A binder for this site on FliJ, a flagellar export protein from Aliiroseovarius, had to cope with mixed chemistry: a helical surface where greasy side chains lie close to charged ones, many of them acidic. Covering the greasy parts sheds water favorably, but burying a charge without a partner is costly.

Target sequence: MKKQLQQLGEVSNMILDLKLADLQTVAQQIGALQAENQKVRRDQERRVHELGQTEMPDLAQYAGQDERWNAWVQTKIKARNIELAKLSAEREDRMAAARTAMGRAEVIKSLLKKKSI

Starting antibody Fv: VH: DVQLQESGPSLVKPSQTLSLTCSVTGDSITRKYWSWIRKFPGNRLEYMGYVSTVGLSSYNPSLKSRISITRDTSKNQYYLDLNSVTTEDTATYYCANDDGDYWGQGTLVTVSA VL: DIVLTQSPATLSVTPGNSVSLSCRASQSIKLALHWYQQKSHESPRLLIKYALLRESGIPSRFRGRGRGTRFRLSINSVETEDFGMYFCQQVMRQNRTFGGGTKLEIK

Modelled complex:
Amino acid sequence: MKKQLQQLGEVSNMILDLKLADLQTVAQQIGALQAENQKVRRDQERRVHELGQTEMPDLAQYAGQDERWNAWVQTKIKARNIELAKLSAEREDRMAAARTAMGRAEVIKSLLKKKSI
Amino acid sequence: DVQLQESGPSLVKPSQTLSLTCSVTGDSITRKYWSWIRKFPGNRLEYMGYVSTVGLSSYNPSLKSRISITRDTSKNQYYLDLNSVTTEDTATYYCANDDGDYWGQGTLVTVSA
Amino acid sequence: DIVLTQSPATLSVTPGNSVSLSCRASQSIKLALHWYQQKSHESPRLLIKYALLRESGIPSRFRGRGRGTRFRLSINSVETEDFGMYFCQQVMRQNRTFGGGTKLEIK
């Protein structure tokens, strides 16, 4: 009776730890993708600044190159934002799983405390 | 109450892509993680990967260059694509939920010239 | 990745006797280990979750124990229906690797 409750307590705590680790993993993935978007935006800003500091003998050619560069940049950001949205939904699922695991672990902890007299 | 059924070809030629479908009934595929596992001749099991509740996949590193696991939530199905197969990919392929509670019956895929 | 080593590879037993199957992890996986049975021409069947928790409908003669890197599955008084393959699986990492299996066969 008490040994089975202790086993259930050990397993419930381990499940909580796994759910928290899963949550941390998703949070790190989100941060990495956000950092990649920030890097691309900084590179875009630097490119615009550098082009503005150069004499351009064919402005029409540079305008066409800049438009294609910006389209490529927007394609990259759009793809990452789609993945970020999926990861954000997964993070909410993992948060809910972690809250459920925490509640179960607390119930078992309370029952074990009651039995320890 | 949850049931899984593998479907696809039983024979694939080397260098081709092995494509399998798992049809899930009794639950929405958006509520669980779903995996593919295969059993080689000689009774060795290999975990291949999963697709998450939001459609993101994770793969066995040994297969990462040639595996894809995807899903179609409107059909309640998920899929395995394994590229550039060799005779060493001959196995019984299982779909399962990633917790291991529910398994398909398995489908034997033979890779032979 | 985490490697699981099962021993023995084959275990011959007379029905009625008890056996113990071993699974060893290359690094600590705490309690994150599942045990499966697979009989000929059947899908794997989950026996034990998280090293210790017997699944619903699994006979009480099956008992899991261990933690960290060393795990055992005990079968008290083996019955003829118990013969087949037994696998451990670690569930600590996303690549949920299996052990090589132990074949339980009639002596």

All structures and binding effects here were predicted by computer, and none was measured. Numbering runs sequentially along each chain rather than following an antibody scheme.

At the start, the light chain lay against the target's Q7, E10, V11, M14 and I15, while the heavy chain met K86, L87, A89, E90, D93 and R94. Each round edited the parent, meaning the best design up to that point.

Round 1 changed Y to T at light-chain position 50, in CDR-L2. Incorporating this edit was predicted to reduce affinity sharply. The tyrosine had rested against the target's V11, M14 and I15, and threonine was probably too short to cover that hydrophobic patch. The variant could not be docked with confidence, however, so its contacts were unknown.

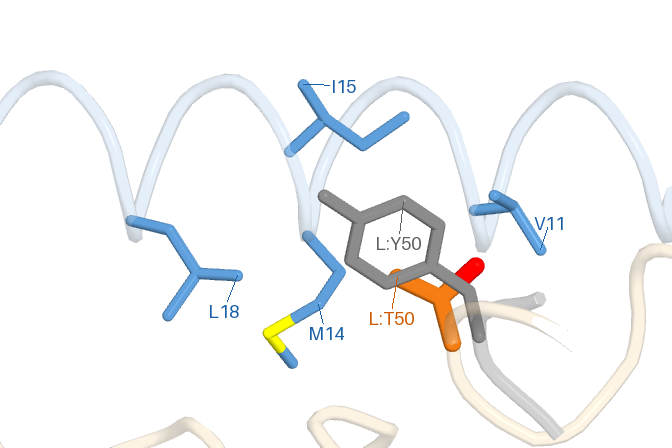
Y to T at light-chain position 50 near target V11, M14, I15 and L18, with the old side chain gray, the new one orange and the target's residues blue. The close-ups each come from a single predicted structure, whose polar contacts are dashed; a bond that most other predictions lack is treated as absent in the text.

Round 2 tried Y to F at light-chain position 50. The model said this left the interface about as strong as before. Phenylalanine kept the contacts with target V11, M14 and I15, suggesting that the hydroxyl contributed little. The parent stayed.

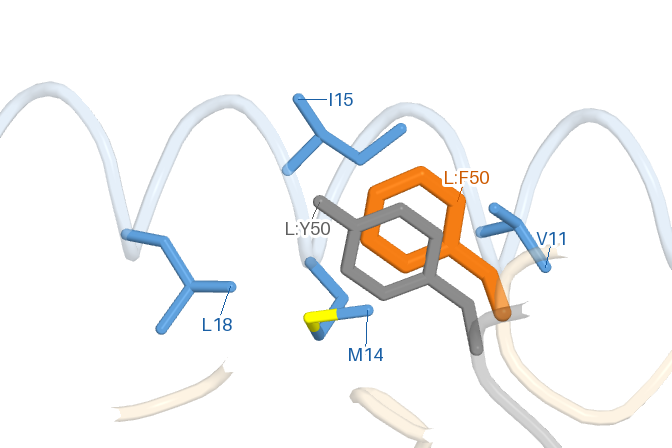
Y to F at light-chain position 50, with target V11, M14, I15 and L18.

Round 3 changed L to Y at light-chain position 31, in CDR-L1. With this edit applied, predicted binding went up. Leucine had touched the target's E10, V11 and M14; tyrosine kept those contacts and added a hydrogen bond to E10, although light-chain L53 lost touch with V11. A ring with a polar tip plausibly suited this boundary between greasy and acidic surface. This variant became the parent.

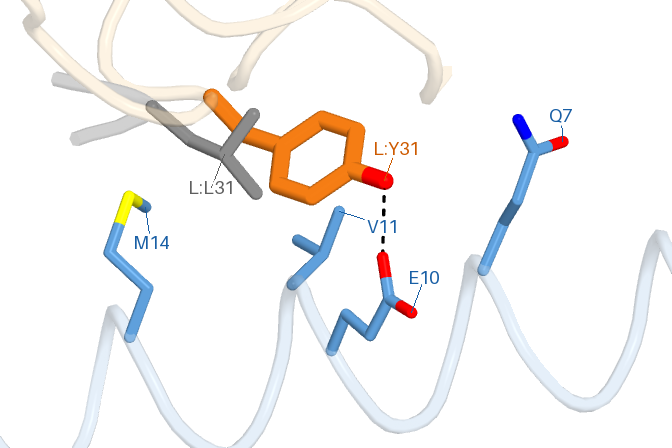
L to Y at light-chain position 31, with target Q7, E10, V11 and M14.

For round 4, Y to S at light-chain position 50, the prediction was weaker affinity. Serine only grazed target V11, M14 and I15, which the ring had covered. Light-chain M92 picked up target L18, but light-chain Y31 lost target M14, and the edit was dropped.

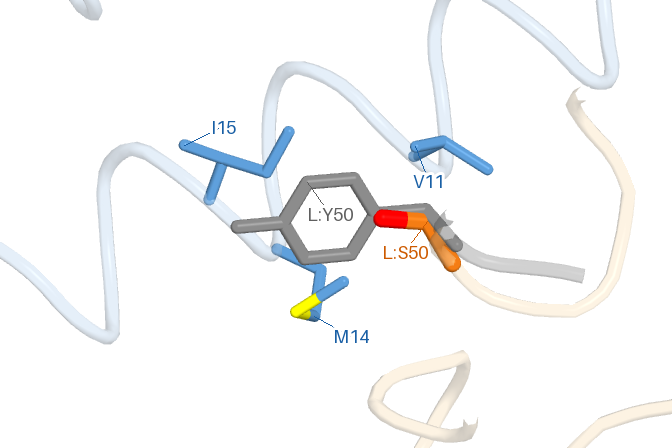
Y to S at light-chain position 50, with target V11, M14 and I15.

Round 5 changed T to S at heavy-chain position 53, in CDR-H2. Incorporating it was not expected to alter affinity appreciably. Both side chains hydrogen-bonded to the target's D93, so threonine's methyl group seemed dispensable. The parent was kept.

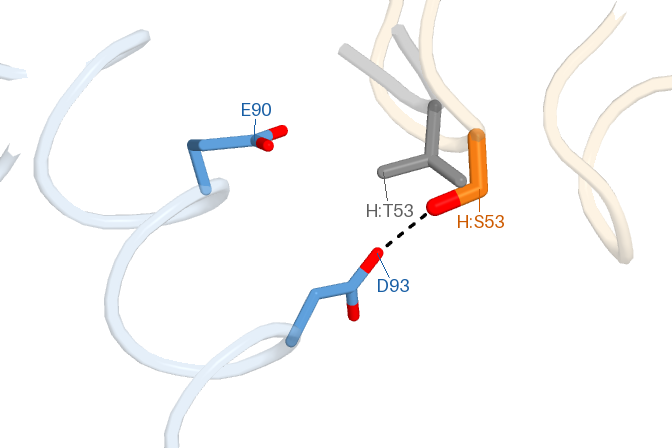
T to S at heavy-chain position 53, with target E90 and D93.

Round 6 tried S to Y at heavy-chain position 58, also in CDR-H2. According to the model, the strength of the interface hardly changed. Neither residue made lasting contact with the target, so the added ring apparently had nothing to grip. The edit was not retained.

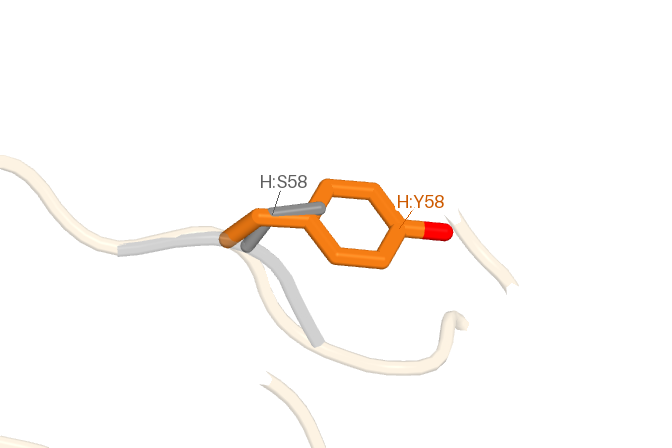
S to Y at heavy-chain position 58, with no target residue near enough to be drawn.

Round 7 changed T to R at heavy-chain position 53. Once this was applied, computed binding rose. Threonine's hydrogen bond to target D93 gave way to a salt bridge, and the long arginine side chain also lay against that residue. Pairing opposite charges likely explained the gain, which came even though light-chain L52 lost contact with target V11. The new parent carried both heavy-chain R53 and light-chain Y31.

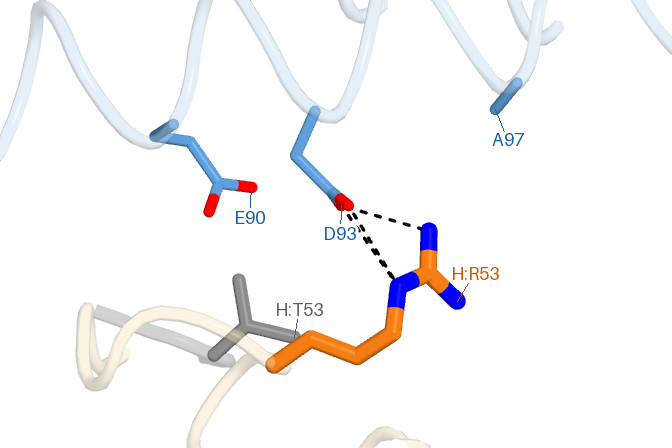
T to R at heavy-chain position 53, with target E90, D93 and A97.

As for round 8, Y to W at light-chain position 50, predicted affinity remained roughly as it was. Tryptophan covered target V11, M14 and I15 and reached L18 as well. The patch appeared to accept a larger ring without rewarding the extra reach, so tyrosine stayed.

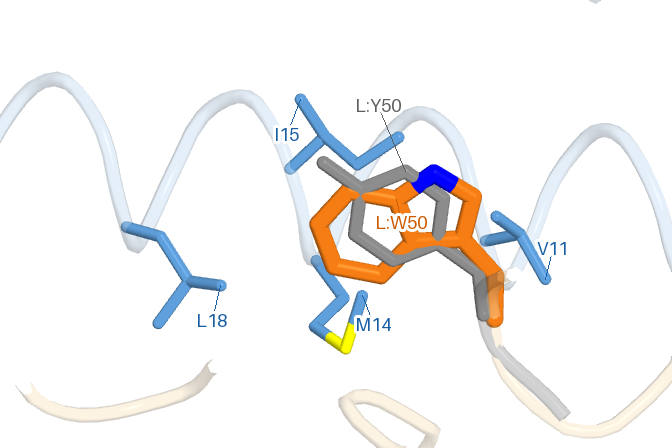
Y to W at light-chain position 50, with target V11, M14, I15 and L18.

Round 9 tried Y to I at light-chain position 50. Incorporating this edit was predicted to cut affinity heavily. Isoleucine held target V11 and M14 but missed I15. Elsewhere, light-chain Y31 lost its packing against target E10 and V11, and heavy-chain R53 its packing against D93. A new hydrogen bond from heavy-chain Y50 to target R94 and a contact from light-chain A32 to target L18 did not compensate, and the edit was discarded.

Hydrophobicity alone evidently fell short here, and a broad, flat ring may have helped seat the whole Fv. Isoleucine and threonine both branch next to the backbone, which might explain why they took larger predicted losses than serine, though the parents differed.

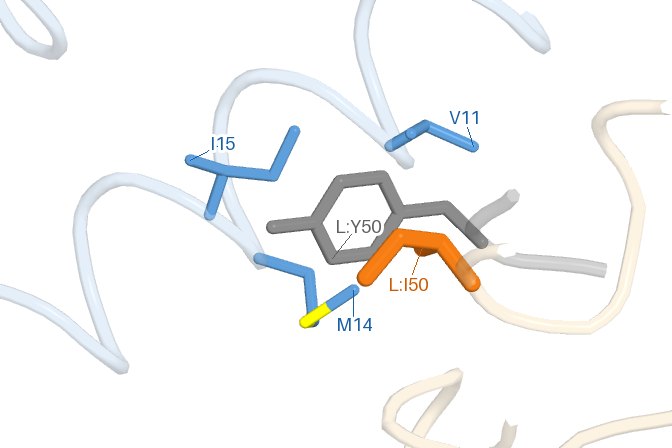
Y to I at light-chain position 50, with target V11, M14 and I15.

Round 10 changed L to F at heavy-chain position 56, in CDR-H2. The model put the interface at about the same strength. Either residue sat against target L87 and E90. Hydrogen bonds appeared from heavy-chain Y50 to target R94 and from light-chain Q94 to target D22, but brought no clear benefit, so the parent stood.

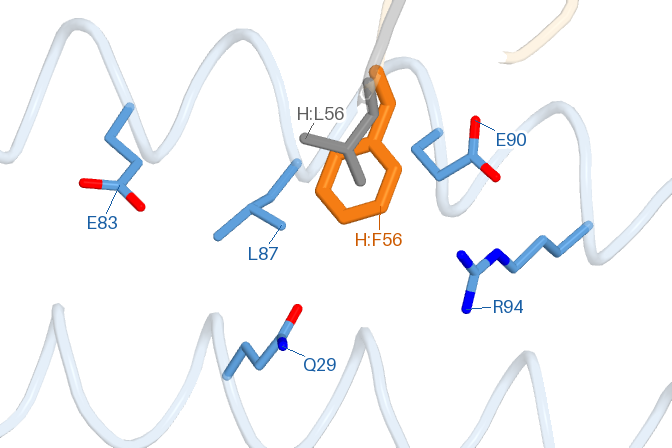
L to F at heavy-chain position 56, with target residues including L87, E90 and R94.

Round 11 tried Y to F at heavy-chain position 50, in CDR-H2. With that edit in place, predicted binding stayed essentially flat. This tyrosine had only brushed target R94, and phenylalanine made no stable contact, so there was probably little to lose. The parent was unchanged.

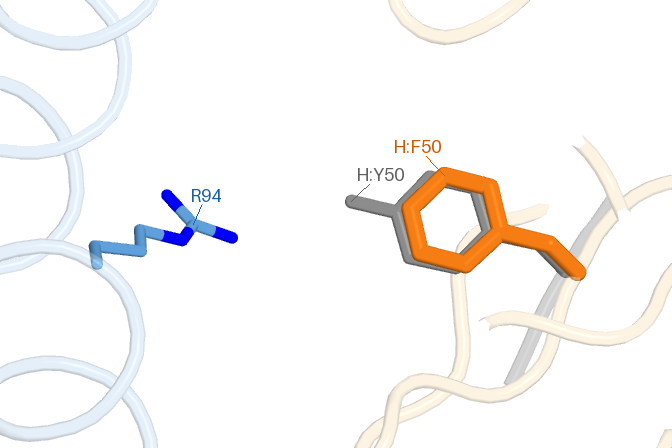
Y to F at heavy-chain position 50, with target R94.

Round 12, V to T at heavy-chain position 54 in CDR-H2, improved predicted affinity. Valine had nestled against target A89, E90 and D93. Threonine, nearly the same shape, preserved that fit and added a hydrogen bond to E90. Replacing a methyl with a hydroxyl probably gave the carboxylate a partner at little steric cost. The edit joined the parent.

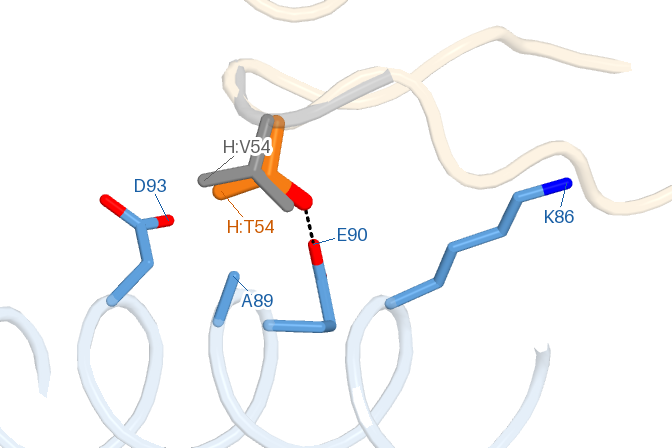
V to T at heavy-chain position 54, with target K86, A89, E90 and D93.

Round 13 revisited Y to F at light-chain position 50 in this updated parent. Incorporating it was again predicted to make little difference to affinity. The ring still covered target V11, M14 and I15 without its hydroxyl, and tyrosine was retained.

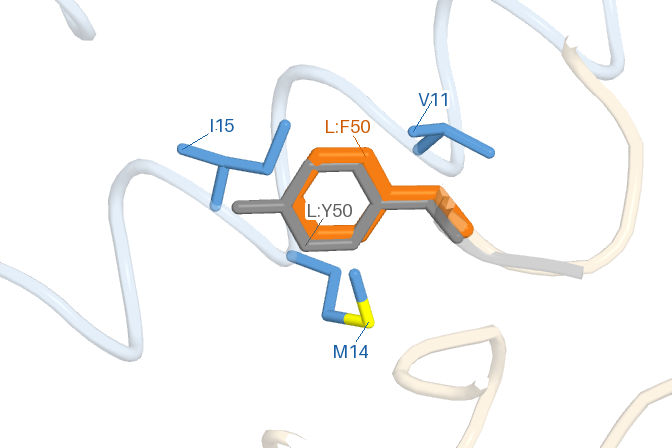
Y to F at light-chain position 50, with target V11, M14 and I15.

Round 14 changed V to A at light-chain position 91, in CDR-L3. The model said the interface held at much the same strength. Both residues made only glancing contact with target L18, suggesting a peripheral position. Light-chain Q94 gained a hydrogen bond to target D22, again with no clear payoff, and the parent stayed.

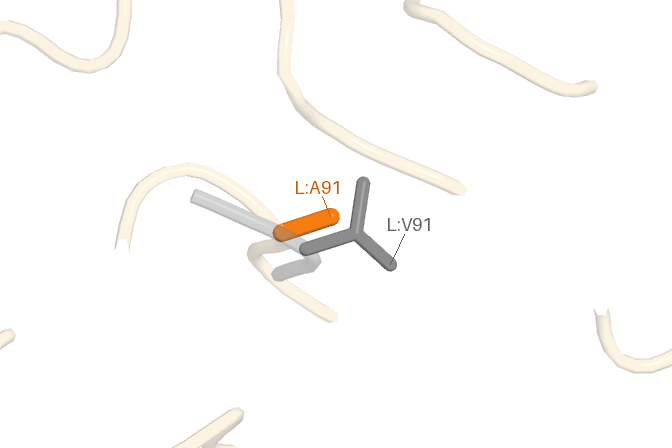
V to A at light-chain position 91, with no target residue close enough to be drawn.

Round 15 tried R to Y at heavy-chain position 53. When this was applied, predicted binding fell steeply. Tyrosine still leaned on target D93 but could not form the salt bridge. Heavy-chain T54 also lost its packing against target E90, while heavy-chain L56 gained a contact with target K86. This suggested that arginine had offered more than bulk, and it was kept.

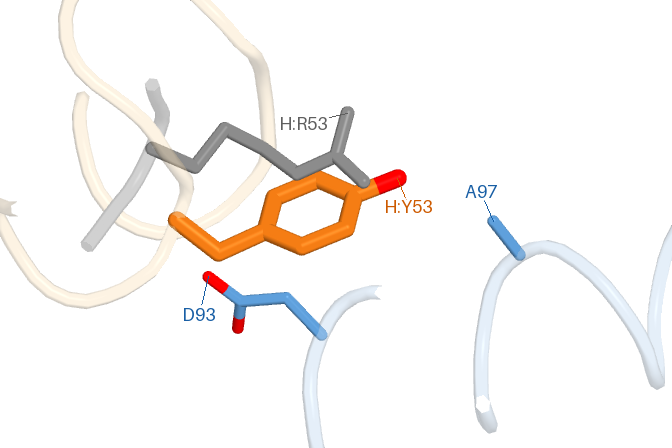
R to Y at heavy-chain position 53, with target D93 and A97.

The best design overall came from round 12, combining L to Y at light-chain position 31, T to R at heavy-chain position 53 and V to T at heavy-chain position 54. It was predicted to bind far better than the starting Fv, with a confidently modelled interface.

Final sequences: VH: DVQLQESGPSLVKPSQTLSLTCSVTGDSITRKYWSWIRKFPGNRLEYMGYVSRTGLSSYNPSLKSRISITRDTSKNQYYLDLNSVTTEDTATYYCANDDGDYWGQGTLVTVSA VL: DIVLTQSPATLSVTPGNSVSLSCRASQSIKYALHWYQQKSHESPRLLIKYALLRESGIPSRFRGRGRGTRFRLSINSVETEDFGMYFCQQVMRQNRTFGGGTKLEIK

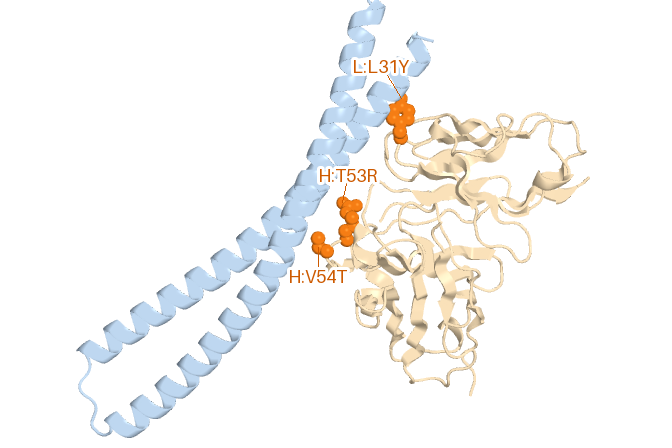
The final complex, with the target pale blue, the binder pale orange and the side chains that differ from the start as orange spheres.

For this target, the predictions favored an aromatic ring at light-chain position 50 over target V11, M14 and I15, with Y, F and W about equal. Beside it, they preferred tyrosine at light-chain position 31, covering greasy surface while hydrogen-bonding to target E10. On the heavy chain, they favored arginine at position 53 for target D93 and threonine at position 54 for target E90, which also took hydrogen bonds from heavy-chain Y33 and S52. Either L or F served at heavy-chain position 56 against target L87.

The edits at heavy-chain positions 50 and 58 and light-chain position 91, which had little or no target contact, offered no predicted gain. The things to avoid, by these predictions, were small or branched aliphatic side chains at light-chain position 50 and trading the positive charge at heavy-chain position 53 for a neutral ring.